User: What surface of the ribosome maturation factor RimM, from Chloroflexota, does this 63-residue minibinder cover?

Target: MTNEKKQGSPKGESIYLAVGFLRRPHGVMGEIIMDLHTDFPERLKPGRKLYLGPQHEAFTLGSVRNHGNGMLIKIRGCDTPESVGKYRNTWVYTKSTEVPALPEGQVYKYELIGLNVIDDSGNELGSVTEIIETGANDVYVVRADKKEILLPAIPDVILKVDMKKKLITVHLIDGL

Starting binder: MSELERRNRRRFEQLRRLLPRDGRWRVSEDAMGAVAEYPDHVIEFRYDRRTGRIVARPFRPRR

Modelled complex:
């Protein structure tokens, strides 16, 4: 399948965000095992509209329940293993415009790609080119020309994120 | 060593300093990957030659 995933442009310009990966059918009622790929699994509730595969085919989430480190989900309209089996090894997405607003002062990671970065003395450091998710603190990769600086996404380092100015103000710690 | 390997080792060293120190750390001989091993999980870092980016993949052992 050519362009098997619809990927955004460099620097995180994707309008579809992965939330899970479908493994295989489970049981006889059309459940399918899904590995979780979201920081907000609690938002995967019955009735939610999500998107399947590289074509981003819309579907409505039916039932959900825990299964190991992931979930068993139902796709509304798929009530047999055969009907859901075609979706094995398929990514599940949410649309970036359909994600809930975050509390004031918080932003989604994908919104940070491309922002300009200055230190607390006003020196320009470059722009965010990627975010490395380590499972603990995220790491922002900030690049200008041939220079790269990796910054931990912690309050002592990330002082301000101004989405209107597309600007992040940071405090450089020793040894960077 | 090559210029790419030198840059990758610098990037991996920056990453090491940003990670919890109670883990075991190893960089591959070709500097295309690194591993941070902790008691309850592992983080695998790989340099993707096509994009020039480092991708991190944390793993938790299944129970």
């Amino acid at each position: 399948m050519t362009n098997e995933k619809k990927q955004g442009s460099p620097k995180g310009e994707s309008i579809y965000l992965a939330v899970g990966f479908l493994r295989r059918p489970h049981g006889v009622m059309g459940e399918i095992i899904m590995d979780l790929h979201t920081d907000f699994p609690e938002r995967l509730k019955p009735g939610r509209k999500l998107y399947l595969g590289p074509q981003h085919e819309a579907f409505t989430l039916g039932s959900v329940r825990n299964h190991g480190n992931g979930m068993l989900i139902k796709i509304r309209g798929c009530d047999t293993p055969e009907s859901v089996g075609k979706y094995r090894n398929t990514w599940v997405y949410t649309k970036s415009t359909e994600v809930p607003a975050l509390p004031e002062g918080q932003v989604y990671k994908y919104e940070l790609i491309g922002l300009n970065v200055i230190d607390d003395s006003g020196n320009e450091l470059g722009s965010v080119t990627e975010i490395i998710e380590t499972g603990a603190n995220d790491v922002y990769v900030v690049r200008a020309d041939k220079k790269e600086i990796l910054l931990p996404a912690i309050p002592d380092v990330i002082l301000k994120v101004d989405m209107k100015k597309k600007l992040i103000t940071v405090h450089l710690i020793d040894g960077l | 060593m090559s210029e790419l390997e030198r840059r990758n080792r610098r990037r991996f060293e920056q990453l090491r300093r940003l990670l919890p120190r109670d883990g075991r750390w190893r960089v591959s001989e070709d500097a295309m990957g690194a591993v941070a091993e902790y008691p309850d999980h592992v983080i695998e870092f790989r340099y993707d030659r096509r994009t020039g980016r480092i991708v991190a993949r944390p793993f938790r052992p299944r129970r």

Model: The site in question is a stretch of strands and adjoining loops, with both nonpolar and charged side chains. All structures and outcomes here come from computation, with nothing measured experimentally.

User: What does Leu15→Met do in the binder's first helix?

Model: The starting design has no reliable placement on the target, so Leu15 has no assignable partners. This candidate ranks worse. Its placement is also uncertain, leaving the result unexplained.

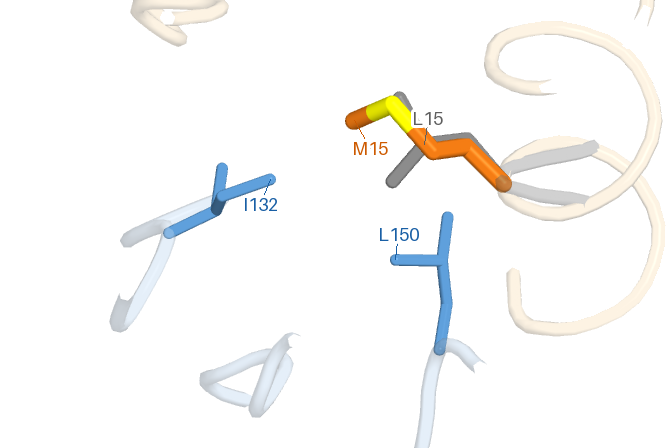
Leu15→Met near target Ile132 and Leu150, with the old side chain gray, the new one orange and target residues blue. In every panel, a dashed line is a polar contact in that particular model; a bond that most other predictions lack is treated as absent in the text.

User: And Arg7→Glu, in the same helix?

Model: Arg7's contacts are likewise unknown. Reversing its charge ranks worse than the start, with no dependable pose to suggest why.

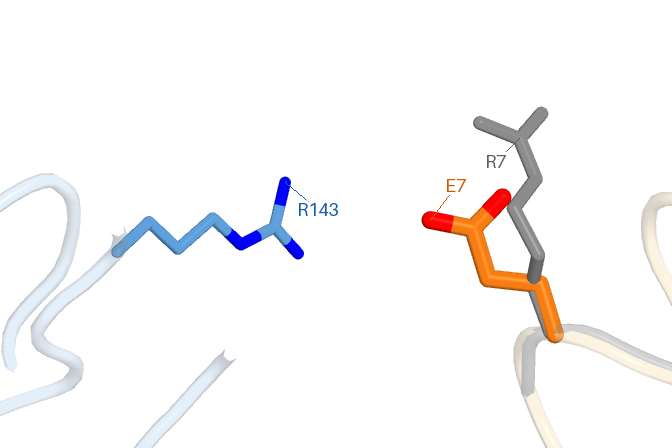
Arg7→Glu, shown with target Arg143.

User: What about Arg17→Asn?

Model: This helix arginine cannot be placed against the target either. The candidate ranks about level with the start and still has no settled pose, so the starting sequence stays.

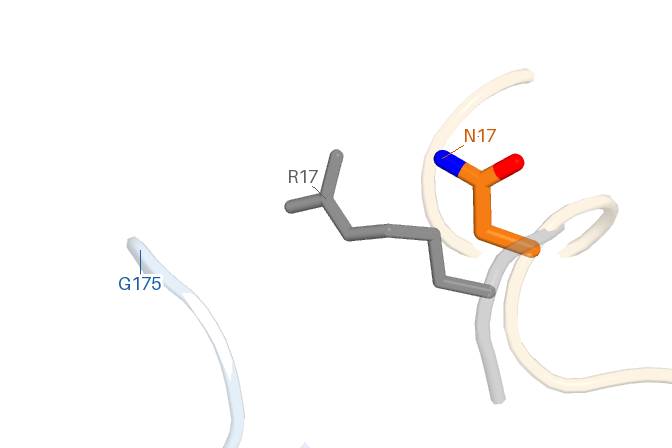
Arg17→Asn, shown with target Gly175.

User: How does Arg50→Val fare?

Model: Arg50 sits in a binder loop, its partners unknown. The substitution ranks better and gives the best design so far. A pose now emerges, with Val50 against target Pro54 and His56. A compact nonpolar side chain may suit those rings better than a long, charged one.

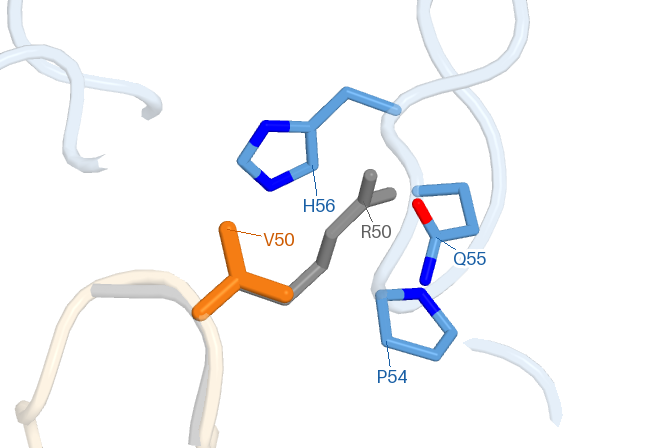
Arg50→Val beside target Pro54, Gln55 and His56.

User: With Val50 kept, what does Ile54→Leu do?

Model: Ile54, in the binder's fourth strand, makes a backbone hydrogen bond to target Glu130 and rests on target Ile132. Leucine ranks far better and is carried forward. Both contacts persist, but the binder shifts: its Arg11 now packs against target Val141 and Leu150 instead of Glu148, while its Arg7 and Gln14 lose polar links to Glu148. Leucine's different branching may let the helix settle onto the nonpolar patch.

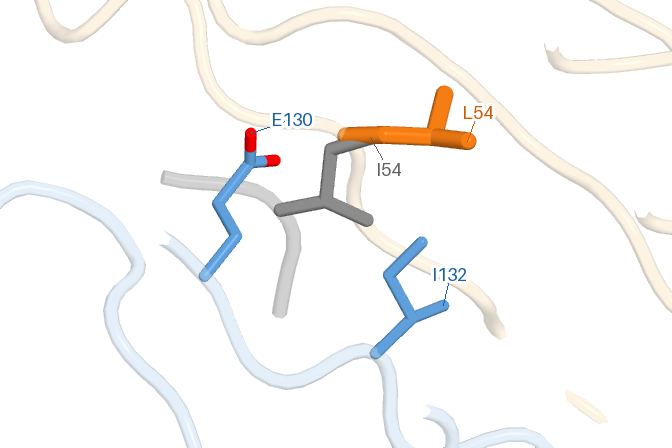
Ile54→Leu against target Glu130 and Ile132.

User: What about Arg57→Ile, along that strand?

Model: Arg57 has no consistent partner on the target. The candidate ranks far worse. Isoleucine finds no partner either, and the binder moves, separating its Arg53 from target Glu130 and its Pro58 from target Thr134. Other contacts form, so the cause is unclear and probably indirect.

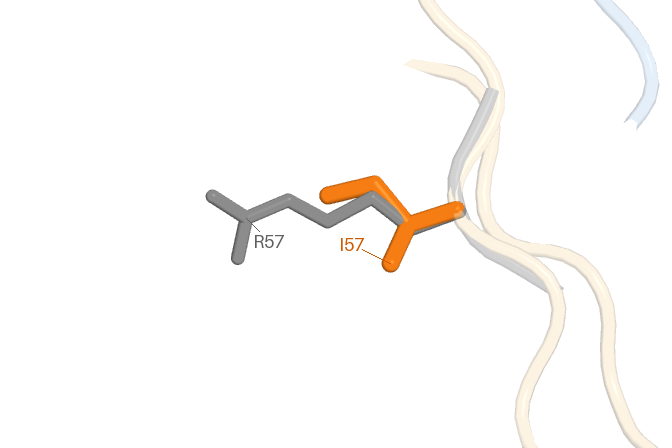
Arg57→Ile, with no target residue near enough to draw.

User: And Val55→Thr?

Model: Val55, also in the fourth strand, makes no lasting target contact at this stage. Threonine ranks far worse. It touches target Trp91, but the altered pose brings binder Arg57 near target Arg23 and takes binder Arg11 off target Leu150. Charge repulsion and lost packing may outweigh the new contact.

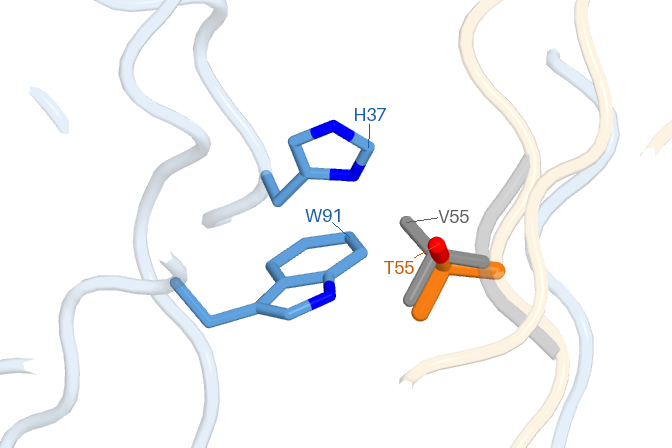
Val55→Thr near target His37 and Trp91.

User: What happens with Pro58→Leu?

Model: Pro58 lies further along that strand, against target Thr134 and Gly135. This candidate ranks far worse and can no longer be placed reliably. Proline's compact, rigid ring may be what fits this target loop.

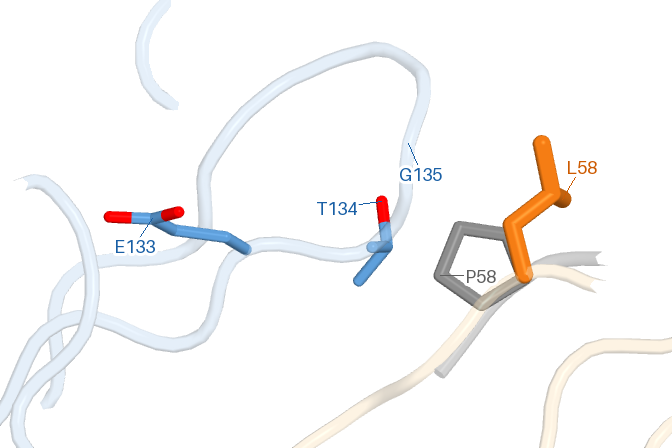
Pro58→Leu overlaid on the earlier pose, by target Glu133, Thr134 and Gly135.

User: Back in the helix, what does Arg11→Met do?

Model: Arg11 forms salt bridges with target Glu130 and Glu148 and lies against Val141 and Leu150. With methionine, the design ranks far worse. Met11 touches Glu148 and Leu150, but both bridges vanish, and binder Leu15 leaves target Ile132 and Val139 as the pose moves. The acidic pair probably needs a positive partner here.

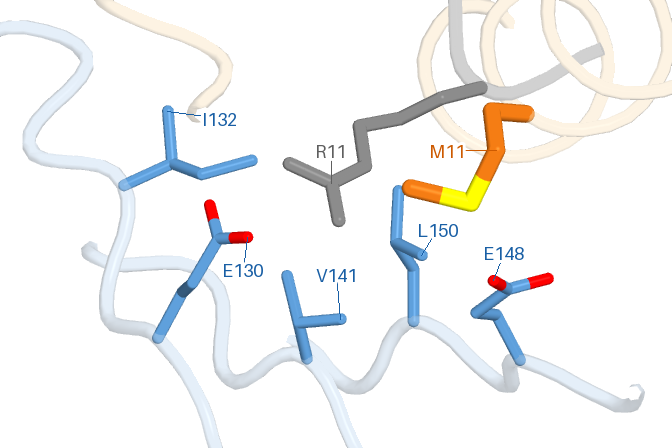
Arg11→Met among target Glu130, Val141, Glu148 and Leu150.

User: How about Arg7→Trp?

Model: In the best design so far, binder Arg7 sits near another positive charge, target Arg143. Tryptophan ranks worse. It packs against target Arg143, Lys146 and Glu148, but the binder shifts, pulling its Leu15 off target Ile132 and its Pro58 off target Thr134 and Gly135. Those losses may cost more than relieving the repulsion gains.

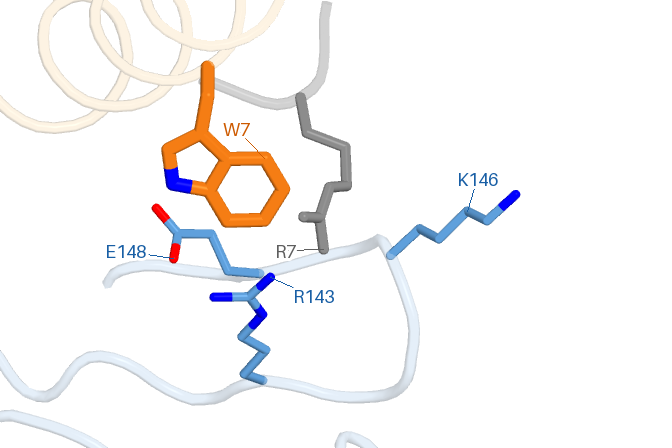
Arg7→Trp beside target Arg143, Lys146 and Glu148.

User: What does Leu18→Ala do?

Model: Leu18, late in the helix, contacts target Val139, Leu150 and Pro152. Alanine ranks better and joins Val50 and Leu54 in the best design so far. It still touches Val139 and Pro152, and adds a backbone hydrogen bond to target Asn137. Binder Gln14 now bonds to the target backbone, binder Leu19 reaches Val139, and binder Arg7 moves away from target Arg143. The smaller side chain plausibly lets the helix seat more snugly.

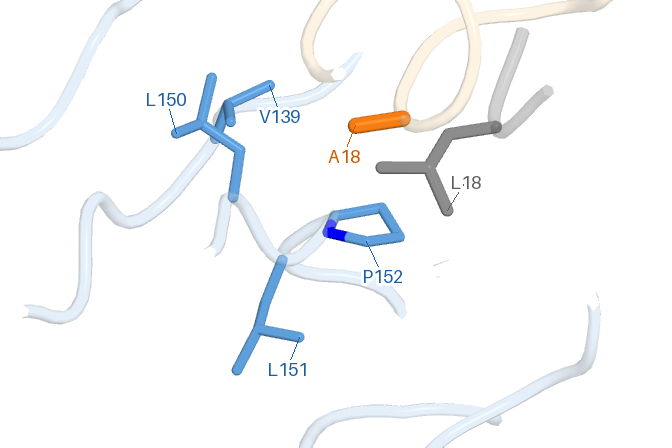
Leu18→Ala near target Val139, Leu150, Leu151 and Pro152.

User: On that design, how does Pro58→Glu fare?

Model: Pro58 still rests on target Thr134 and Gly135. Glutamate ranks far worse, and no trustworthy pose remains. Since a nonpolar and a charged replacement both lose the pose, the likely problem is removing proline's shape and backbone restraint.

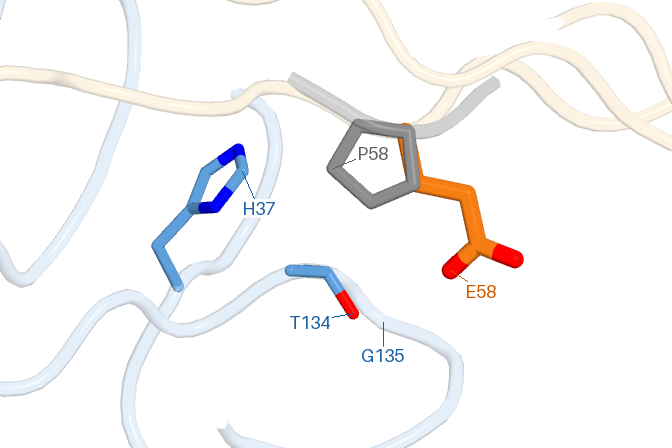
Pro58→Glu overlaid on the earlier pose, by target His37, Thr134 and Gly135.

User: And His41→Gly, in the third strand?

Model: His41 has no regular contact with the target. The ranking is essentially unchanged, so histidine stays. Glycine has no partner either. Binder Ile43 and Phe59 gain packing on target Thr134 and Gly135, respectively, perhaps offset by binder Asp48 approaching the like-charged target Asp35.

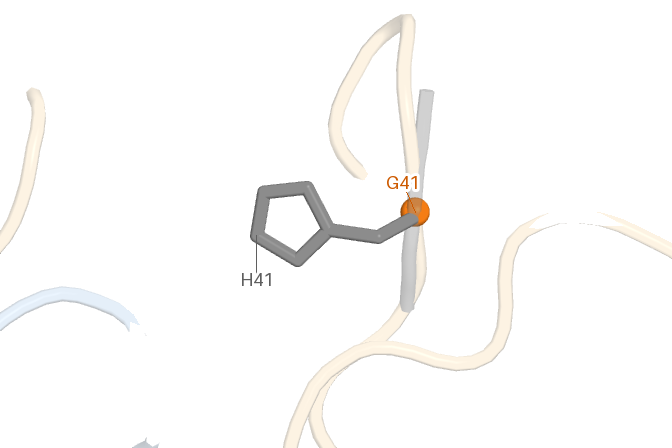
His41→Gly, with no target residue within drawing range.

User: What about Pro20→Lys?

Model: Pro20, in the loop after the helix, only grazes target Ala136 and Asn137. Lysine ranks far worse, leaving the binder's placement uncertain. Such light contacts hardly explain that, but proline may hold the loop in a useful shape.

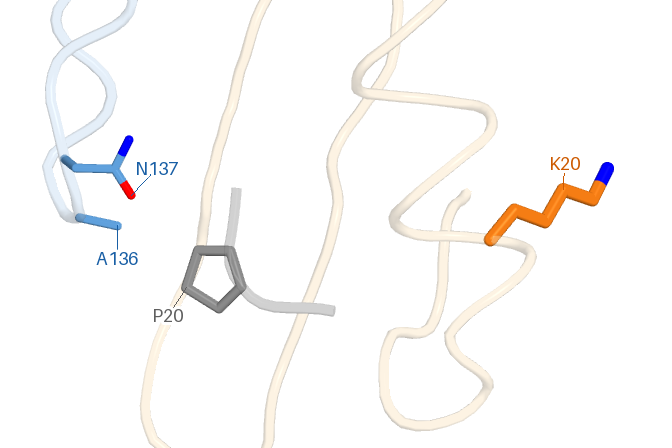
Pro20→Lys overlaid on the earlier pose, near target Ala136 and Asn137.

User: What comes of Phe45→Leu?

Model: From the third strand, Phe45 presses on target Thr134. The candidate ranks worse. Leucine merely brushes target Ile132, and binder Pro58 loses Thr134 and Gly135, although neighboring Phe59 picks up Gly135. The larger aromatic ring probably supports the fit around this target loop.

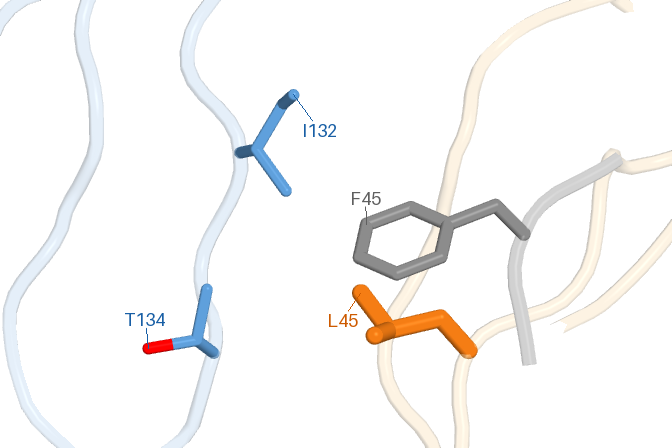
Phe45→Leu beside target Ile132 and Thr134.

User: And Gln14→Lys?

Model: Gln14, on the helix, hydrogen-bonds to the backbone of target Glu148 and Leu150 and packs against Ile149 and Leu150. This substitution ranks worse. Lysine keeps the Glu148 bond and Leu150 packing but loses the rest. Glutamine's amide can both donate and accept hydrogen bonds, which likely suits exposed backbone better than lysine's donor-only tip.

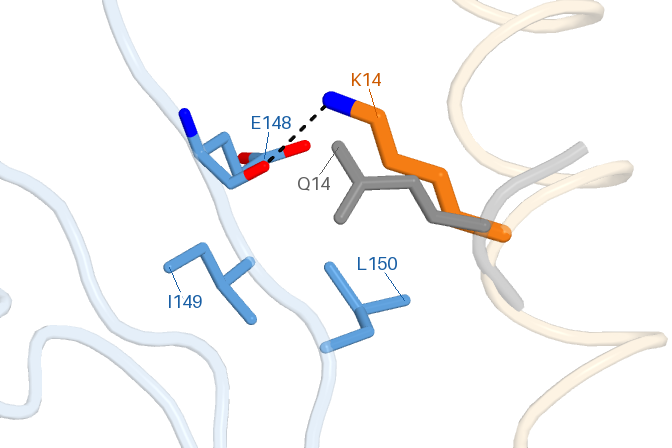
Gln14→Lys along target Glu148, Ile149 and Leu150.

User: How does Leu19→Gln do?

Model: Just past the helix, Leu19 nestles against target Thr134 and Val139. Glutamine ranks far worse. It only skims those residues and Asn137, and the shifted pose parts binder Arg11 from target Val141. A polar amide seems a poor replacement for nonpolar packing here.

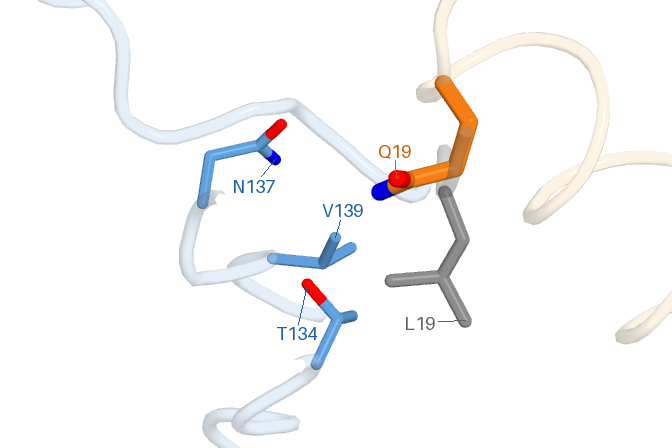
Leu19→Gln near target Thr134, Asn137 and Val139.

User: What about Arg11→Lys?

Model: Binder Arg11 still bridges target Glu130 and Glu148 while touching Val141 and Leu150. Lysine ranks worse. It retains the Glu148 salt bridge and Leu150 contact, but loses Glu130 and Val141. Taken with methionine's larger drop, this suggests that positive charge helps, and that arginine's longer reach and broad tip serve both glutamates.

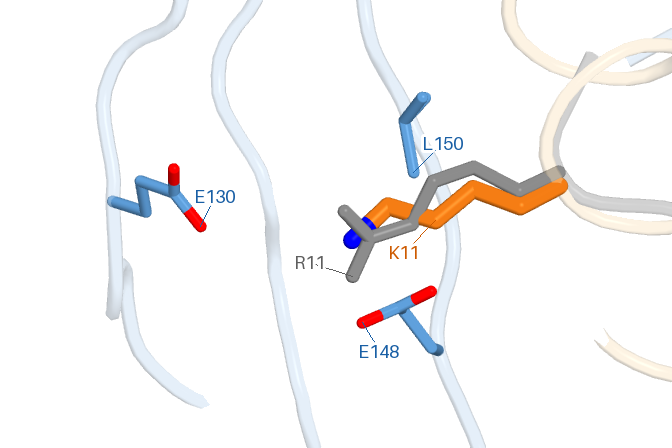
Arg11→Lys with target Glu130, Glu148 and Leu150.

User: Which design comes out best overall?

Model: The one carrying Leu18→Ala, Arg50→Val and Ile54→Leu. It ranks far better than the start and has a confidently predicted interface, though whether it really binds is unknown.

Final binder: MSELERRNRRRFEQLRRALPRDGRWRVSEDAMGAVAEYPDHVIEFRYDRVTGRLVARPFRPRR

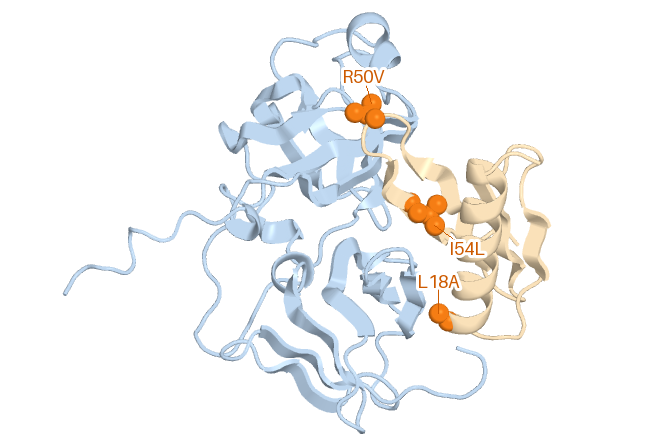
The whole final complex, with the target pale blue, the binder pale orange and side chains that differ from the start as orange spheres.

User: What does this target want from a binder?

Model: The predictions favor nonpolar packing over target Ile132, Val139 and Leu150, bordered by specific polar contacts. On the binder's helix, that means Arg11 spanning the two target glutamates, the Gln14 amide pairing with target backbone, Leu15 covering the nonpolar patch and a small Ala18, followed by a nonpolar Leu19.

Elsewhere on the binder, they favor a compact Val50 against target Pro54, and Leu54 against target Ile132 with its backbone bonded to Glu130. The target loop at Thr134 and Gly135 appears best served by the binder's aromatic Phe45 and rigid Pro58.

They argue against replacing binder Pro20 or Pro58, making position 19 or 55 polar, using lysine at 11 or 14, or putting tryptophan at 7. Even a residue without a stable target contact can matter, as Arg57→Ile suggests, so a new contact is best weighed against what the rest of the modelled interface gives up.